The site on this OmpA-like domain-containing protein from Bacteroidota posed a mixed chemical problem. It consisted largely of loops, in which aliphatic side chains lay among acidic and basic residues and exposed backbone groups. A binder had to cover the nonpolar surface without depriving the polar groups of partners.

Target sequence: MILRNVFFDTAKSSLRDASKTELNRLLKVLNDHPKIRIEISGHTDNVGSLSYNEKLSNDRAKSVVNYLIKNGISKSRLEFKGYAYEQAIADNNTKEGRQLNRRVEYKIL

Starting nanobody (VHH): QVQLVESGGGLVQAGGSLRLSCAASGSIENDRNIGWYRQAPGKQRELVAAIIRYGNTVYADSVKGRFTLSRDNAKNTVYLQMNSLKPEDTAVYYCNVVTGRFYWGQGTQVTVSS

Here is the predicted structure of the unmutated complex.
Amino acid sequence: MILRNVFFDTAKSSLRDASKTELNRLLKVLNDHPKIRIEISGHTDNVGSLSYNEKLSNDRAKSVVNYLIKNGISKSRLEFKGYAYEQAIADNNTKEGRQLNRRVEYKIL
Amino acid sequence: QVQLVESGGGLVQAGGSLRLSCAASGSIENDRNIGWYRQAPGKQRELVAAIIRYGNTVYADSVKGRFTLSRDNAKNTVYLQMNSLKPEDTAVYYCNVVTGRFYWGQGTQVTVSS
């Protein structure tokens, strides 16, 4: 399941204030279902090298994980991984596609 | 391998409507990213509308309120309803499906006369 409205500015891993609404929805899911574990996956557009984007995507995923931990979710329930630009969901040749690719997703393990 | 066939393009006067269809040979279930892009002569291709996996829908600012994206899973078909068309909407419209790889249709011409 893709986190809605958890998007990032170019080259940034910090969370926008608008992302907190979607993250609070995720917190409710995690609190309502205390046994589930999730993986947070980070993603970038294709601007820059693979190694740069591996780090950036990993840092984006970490930002979400840190937010969840700060809000009471056990670290043992959370895994994260950066995928750089290797799992694009929209065309990187367009401005709007690059914005869609600068994202974080989660999936239930 | 996904094959995509667009239809529904044509010539229409400004203010008119068209409905584009994109028929897929493979499944277009909720775990796929499906989009419409357009490219006018001499312009860069731009995203028009997309369904992000699990149902999130996004639209380009230039088409919000005028275009509606929908899918019919039983027909493996995605639709772009285009209302209040403007000459600036004239372009070749491409359907795109992303499932590990990017799959593109051949495109369908939309021409909006003033």

Residues were numbered sequentially along each chain, not by an antibody scheme. All structures and effects on binding were computed by a prediction model, and none was measured in the laboratory.

In the starting complex, binder N33, I52 and V98 gathered around target I89, while binder Y37, R45, F102 and W104 surrounded target D91. CDR2 reached the target's N-terminal segment and paired binder R53 with target E105. Each step introduced mutations into the best nanobody so far, termed the parent.

In step 1, the in silico affinity of N33T/N56Y improved over the starting design. In CDR1, N33 had rested on target I89, which threonine only grazed. In CDR2, tyrosine gave up the hydrogen bond from N56 to target R4 but still lay against that residue. An aromatic ring can pack favorably with arginine, although the two mutations were not separated. This variant became the parent.

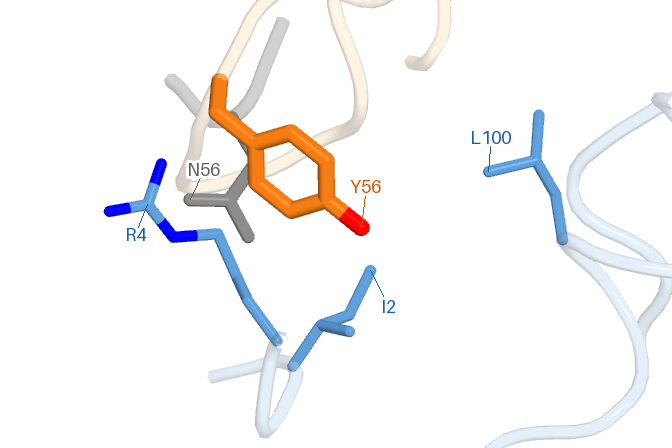
N56Y is shown with the old side chain in gray, the new one in orange, and target I2, R4 and L100 in blue. Dashes in these pictures mark polar contacts in a single prediction; a bond that most other predictions lack is treated as absent in the text.

Step 2 evaluated R53E/Y56Q/F102I, which was predicted to bind more weakly than the parent. Charge reversal in CDR2 removed R53 from the vicinity of target R103 but turned its salt bridge with target E105 into a pairing of like charges. In CDR3, isoleucine lost most of the packing of F102 on target A88, A90 and D91. New interactions, including a hydrogen bond from Q56 to target R4 and a salt bridge from binder R32 to target E105, apparently did not compensate.

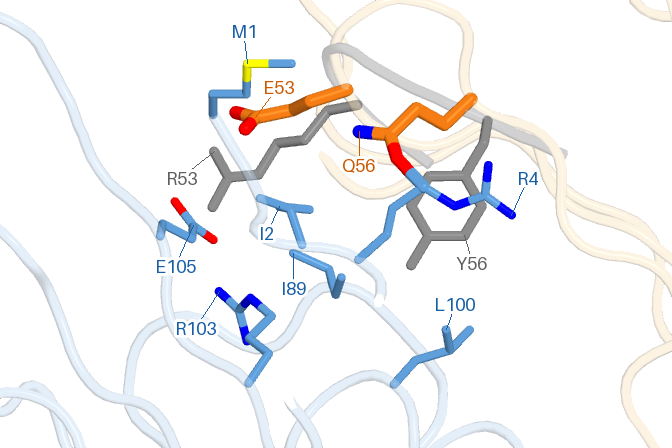
R53E and Y56Q are shown with target I2, R4, R103 and E105.

In step 3, Y54L/V98T sharply decreased predicted affinity. In the parent, Y54 of CDR2 touched target M1, and V98 of CDR3 lay on target I89. Threonine may have put a hydroxyl against nonpolar surface, but the variant could not be placed reliably enough to tell.

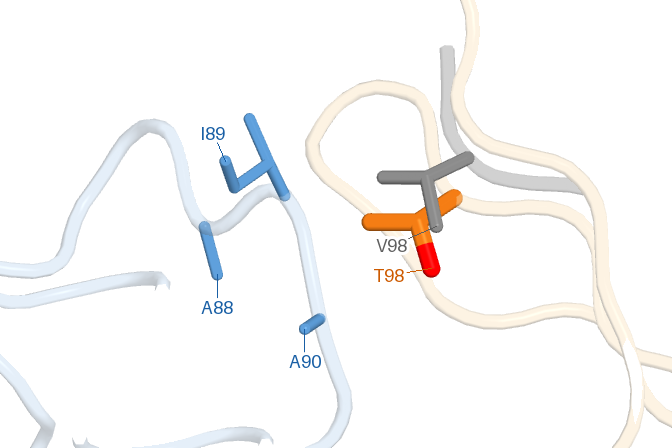
V98T is shown beside target A88, I89 and A90.

In step 4, the computed affinity of Y56L/F102Y declined steeply relative to the parent. Leucine removed the ring beside target R4, and tyrosine added a hydroxyl to the ring covering target A88, A90 and D91. Either could have disturbed packing, but no dependable binding geometry emerged.

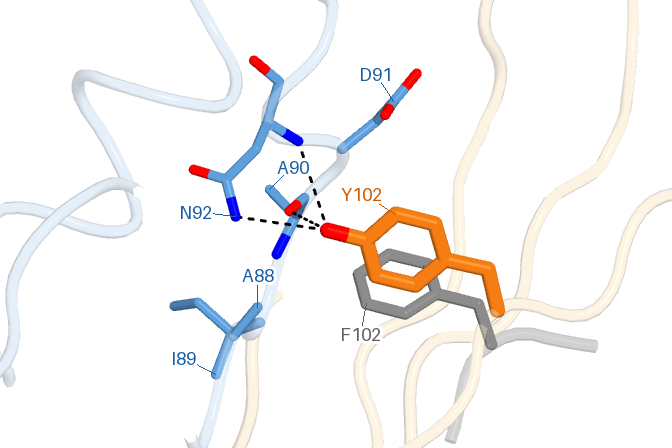
F102Y is shown with the target segment from A88 to N92.

Step 5 tested T33A/R53S/V98L, which was predicted to bind far more weakly. Serine could not reproduce the salt bridge from R53 to target E105, and leucine changed the shape presented to target I89. The variant's own contacts were uncertain.

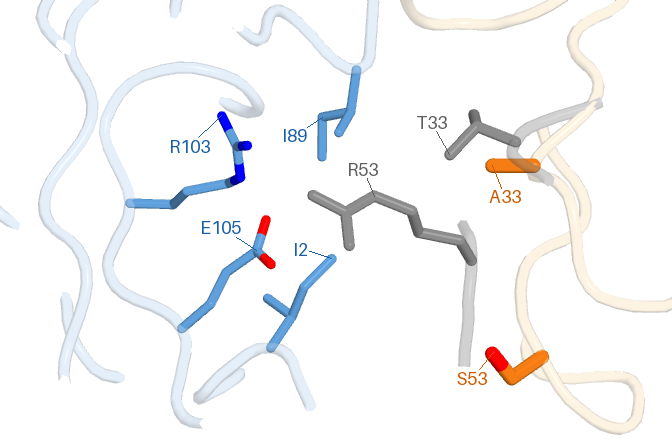
R53S and T33A are overlaid on the parent's pose, with target I2, I89, R103 and E105.

As a result of I52Q/R53V/Y56F in step 6, modelled affinity fell greatly. A polar amide replaced CDR2 residue I52, which had spanned target I89 and L100, while valine removed the charge facing target E105. The ring beside target R4 lost only its hydroxyl. Without a trustworthy pose, the loss could not be apportioned.

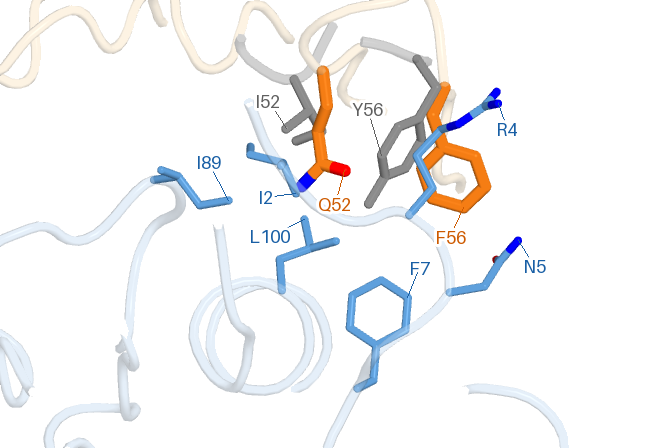
Y56F and I52Q are shown with target R4, I89 and L100.

In step 7, the in silico affinity of I52V/V58I declined relative to the parent. Both CDR2 residues still touched target L100, but the shorter V52 no longer reached target I89. That lost contact offered the simplest explanation, although the added bulk of I58 may also have mattered.

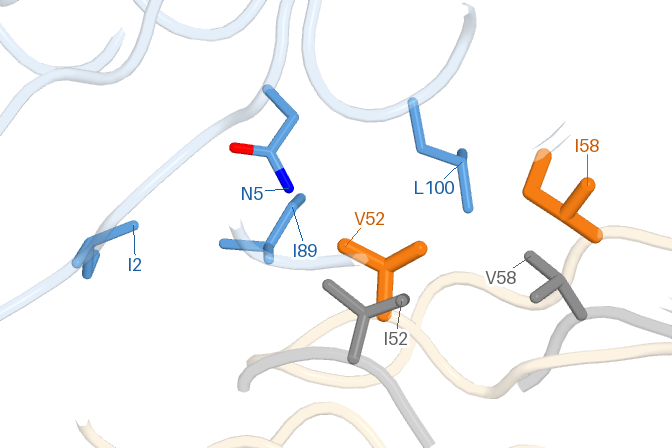
I52V and V58I are shown with target I89 and L100.

Step 8 evaluated T33P/R53K/V98I, which was expected to bind more weakly than the parent. Lysine kept the charge that had paired with target E105, though not the reach or hydrogen-bonding geometry of arginine. Near target I89, proline constrained the CDR1 backbone and isoleucine added bulk. The model gave no reliable placement to distinguish these effects.

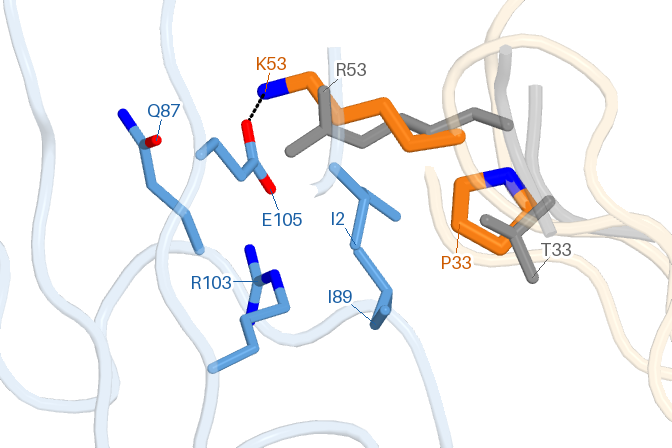
R53K and T33P are shown with target I89, R103 and E105.

In step 9, T33A/Y54N/Y56Q greatly increased predicted affinity. Whereas Y54 had leaned on target M1, N54 hydrogen-bonded to target N5 and the backbone of target L3. Q56 kept the packing against target R4 and added a hydrogen bond to the backbone of target N5. In CDR1, A33 settled against target I89, and the unchanged R32 now contacted target Q87 and I89 and hydrogen-bonded to the backbone of target A88.

The amides probably suited the exposed polar groups of the target's N-terminal loop better than the rings had. No mutation was isolated, however, and T33A and Y56Q had each appeared in a less favorable combination. The triple mutant was carried forward as the parent.

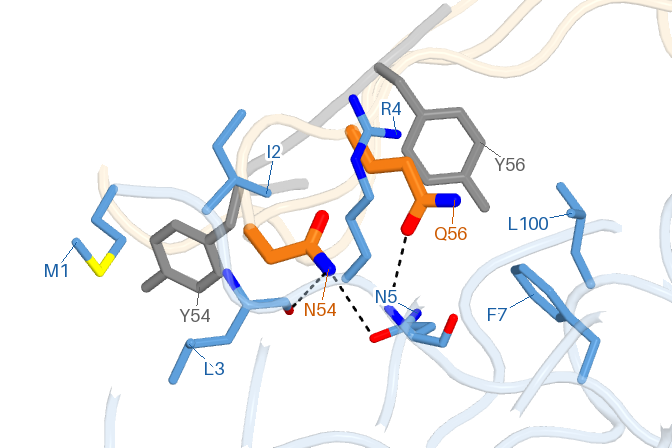
Y56Q and Y54N are shown with target M1, L3, R4 and N5.

In step 10, the computed affinity of G55N/F102L dropped far below that of the new parent. Leucine retained contact with target D91 but not A88 or A90. In CDR2, G55 had only brushed target I2, and asparagine found no lasting partner. Neighboring N54 and Q56 both lost their hydrogen bonds to target N5, suggesting that glycine had allowed the loop shape that aligned them.

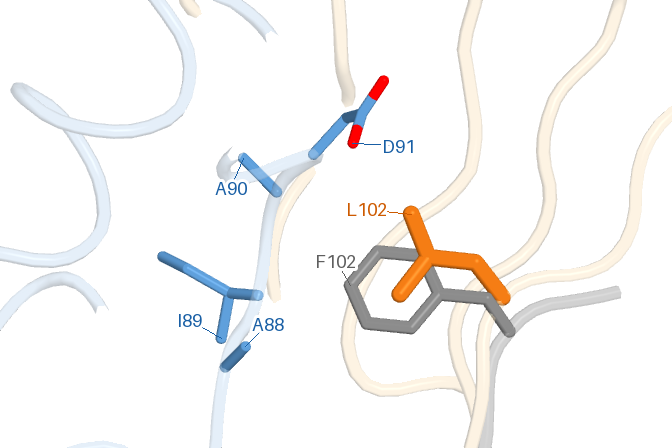
F102L is shown beside target A88, A90 and D91.

Step 11 tested R32T/R53H/F102L, which was predicted to bind much more weakly. The replaced side chains had engaged target Q87 to I89, target E105, and the patch around target A90, respectively. Shortening all three plausibly weakened several anchors at once, but the resulting complex was too uncertain to interpret.

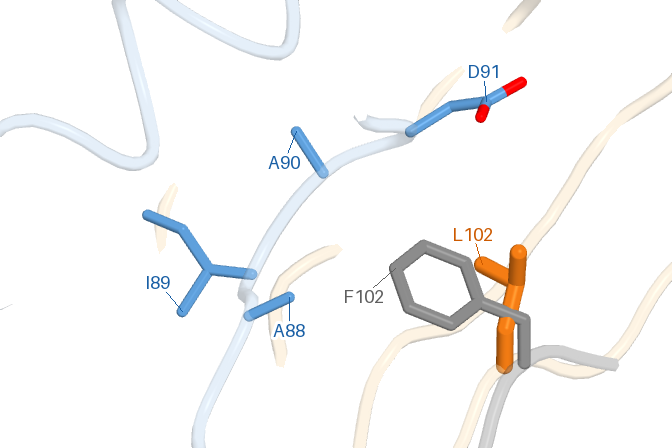
F102L is shown with the target loop from A88 to D91.

As a result of R32T/V58I in step 12, expected affinity decreased sharply. Threonine was probably too short to reproduce the contacts of R32 with target Q87, A88 and I89. V58I, facing target L100, had also been part of the decline in step 7, and no reliable pose clarified its role here.

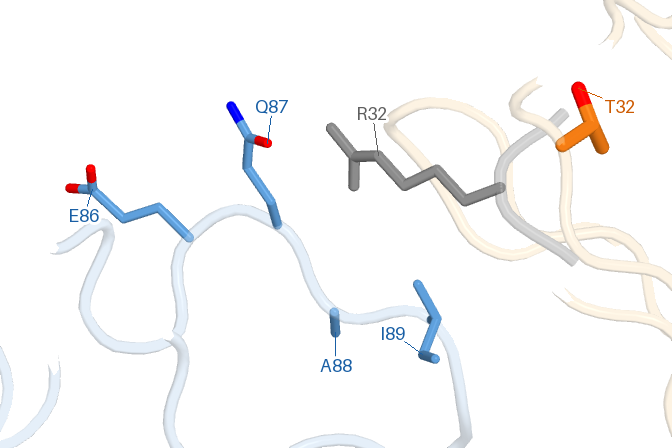
R32T is overlaid on the parent's pose, with target Q87, A88 and I89.

In step 13, the in silico affinity of R32G/R53Y/G55D declined greatly. Glycine kept only a glancing contact with target I89, tyrosine exchanged the salt bridge to target E105 for packing on target I2, and D55 had no consistent partner. Binder A33 and I52 also left target I89, and binder L47 left target L100, suggesting a broad loosening of the nonpolar interface.

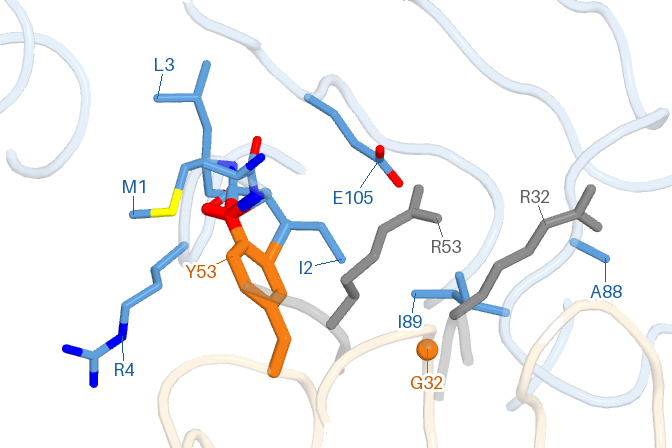
R53Y and R32G are shown with target I2, A88, I89 and E105.

Step 14 evaluated R32G/F102H, which was modelled as binding far more weakly than the parent. Glycine lost the hydrogen bond to the backbone of target A88, and the more polar histidine touched only target D91. The nanobody shifted, so that its A33 formed a main-chain hydrogen bond with target I89 and its Y37 exchanged one hydrogen bond to target D91 for another. These adjustments apparently did not replace the lost packing.

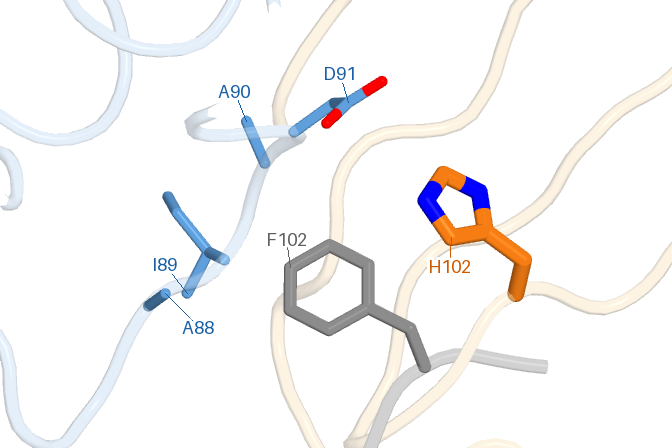
F102H is shown beside target A88, A90 and D91.

In step 15, Q56D/V58N greatly reduced predicted affinity. Although aspartate might have complemented target R4, it was shorter than glutamine and lacked a side-chain donor, which could have cost the bond to the backbone of target N5. Asparagine put a polar group where valine had met target L100. Neither explanation could be checked against a reliable structure.

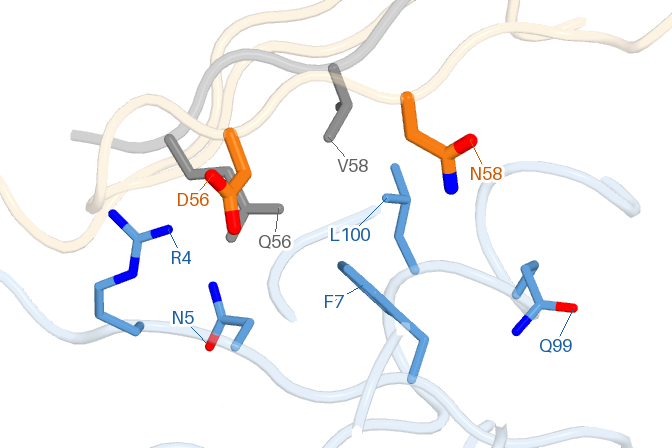
Q56D and V58N are shown with target R4, N5 and L100.

In step 16, the computed affinity of R32S/N54Y/F102N fell far below the parent's. Restoring tyrosine removed the amide that had bonded to target L3 and N5, while small polar residues replaced two large side chains along target Q87 to D91. The model did not settle on a binding mode.

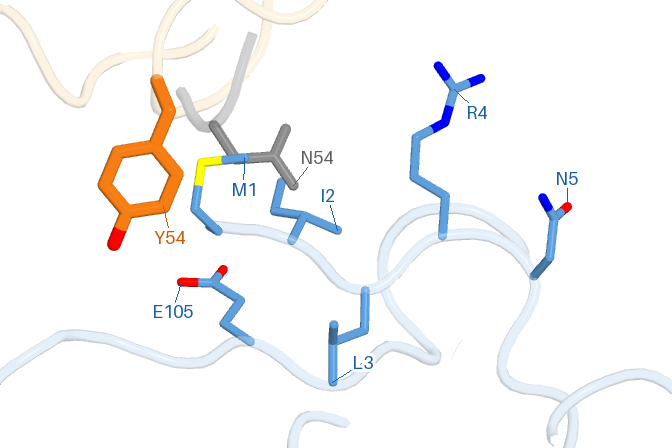
N54Y is shown with target M1, L3 and N5.

The best design overall came from step 9. It differed from the start by N33A/Y54N/N56Q and was predicted to bind far more strongly, with moderate confidence in its interface.

Final nanobody: QVQLVESGGGLVQAGGSLRLSCAASGSIENDRAIGWYRQAPGKQRELVAAIIRNGQTVYADSVKGRFTLSRDNAKNTVYLQMNSLKPEDTAVYYCNVVTGRFYWGQGTQVTVSS

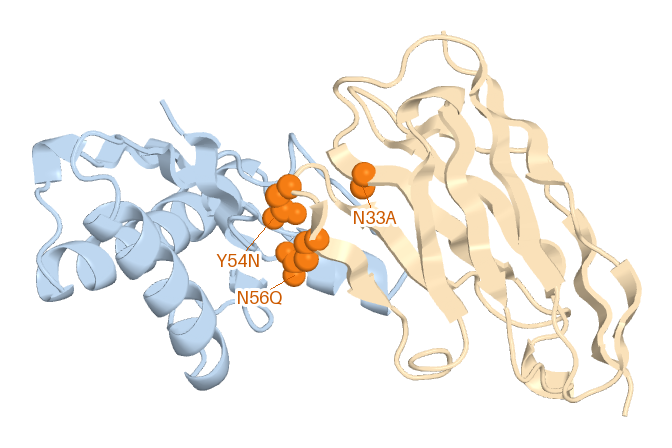
The final complex is shown with the target in pale blue, the binder in pale orange, and side chains that differ from the start as orange spheres.

The predictions favored a binder that engaged both target loops. Along target L3 to N5, they favored amides at binder positions 54 and 56, with glycine between them. Along target Q87 to D91, they favored a long arginine at 32, a small alanine at 33 and phenylalanine at 102. Aliphatic binder residues I52 and V98 covered target I89, V58 covered target L100, and R53 supplied the countercharge to target E105. Framework residues Y37, R45 and W104 held target D91 but were never varied.

Changes to avoid, according to the predictions, included replacing R32, R53 or F102, adding a side chain at 55, and making 52, 58 or 98 polar. Even conservative aliphatic exchanges at those last three positions occurred only in variants with lower predicted affinity. Because every step combined mutations, these preferences remained inferences about individual positions.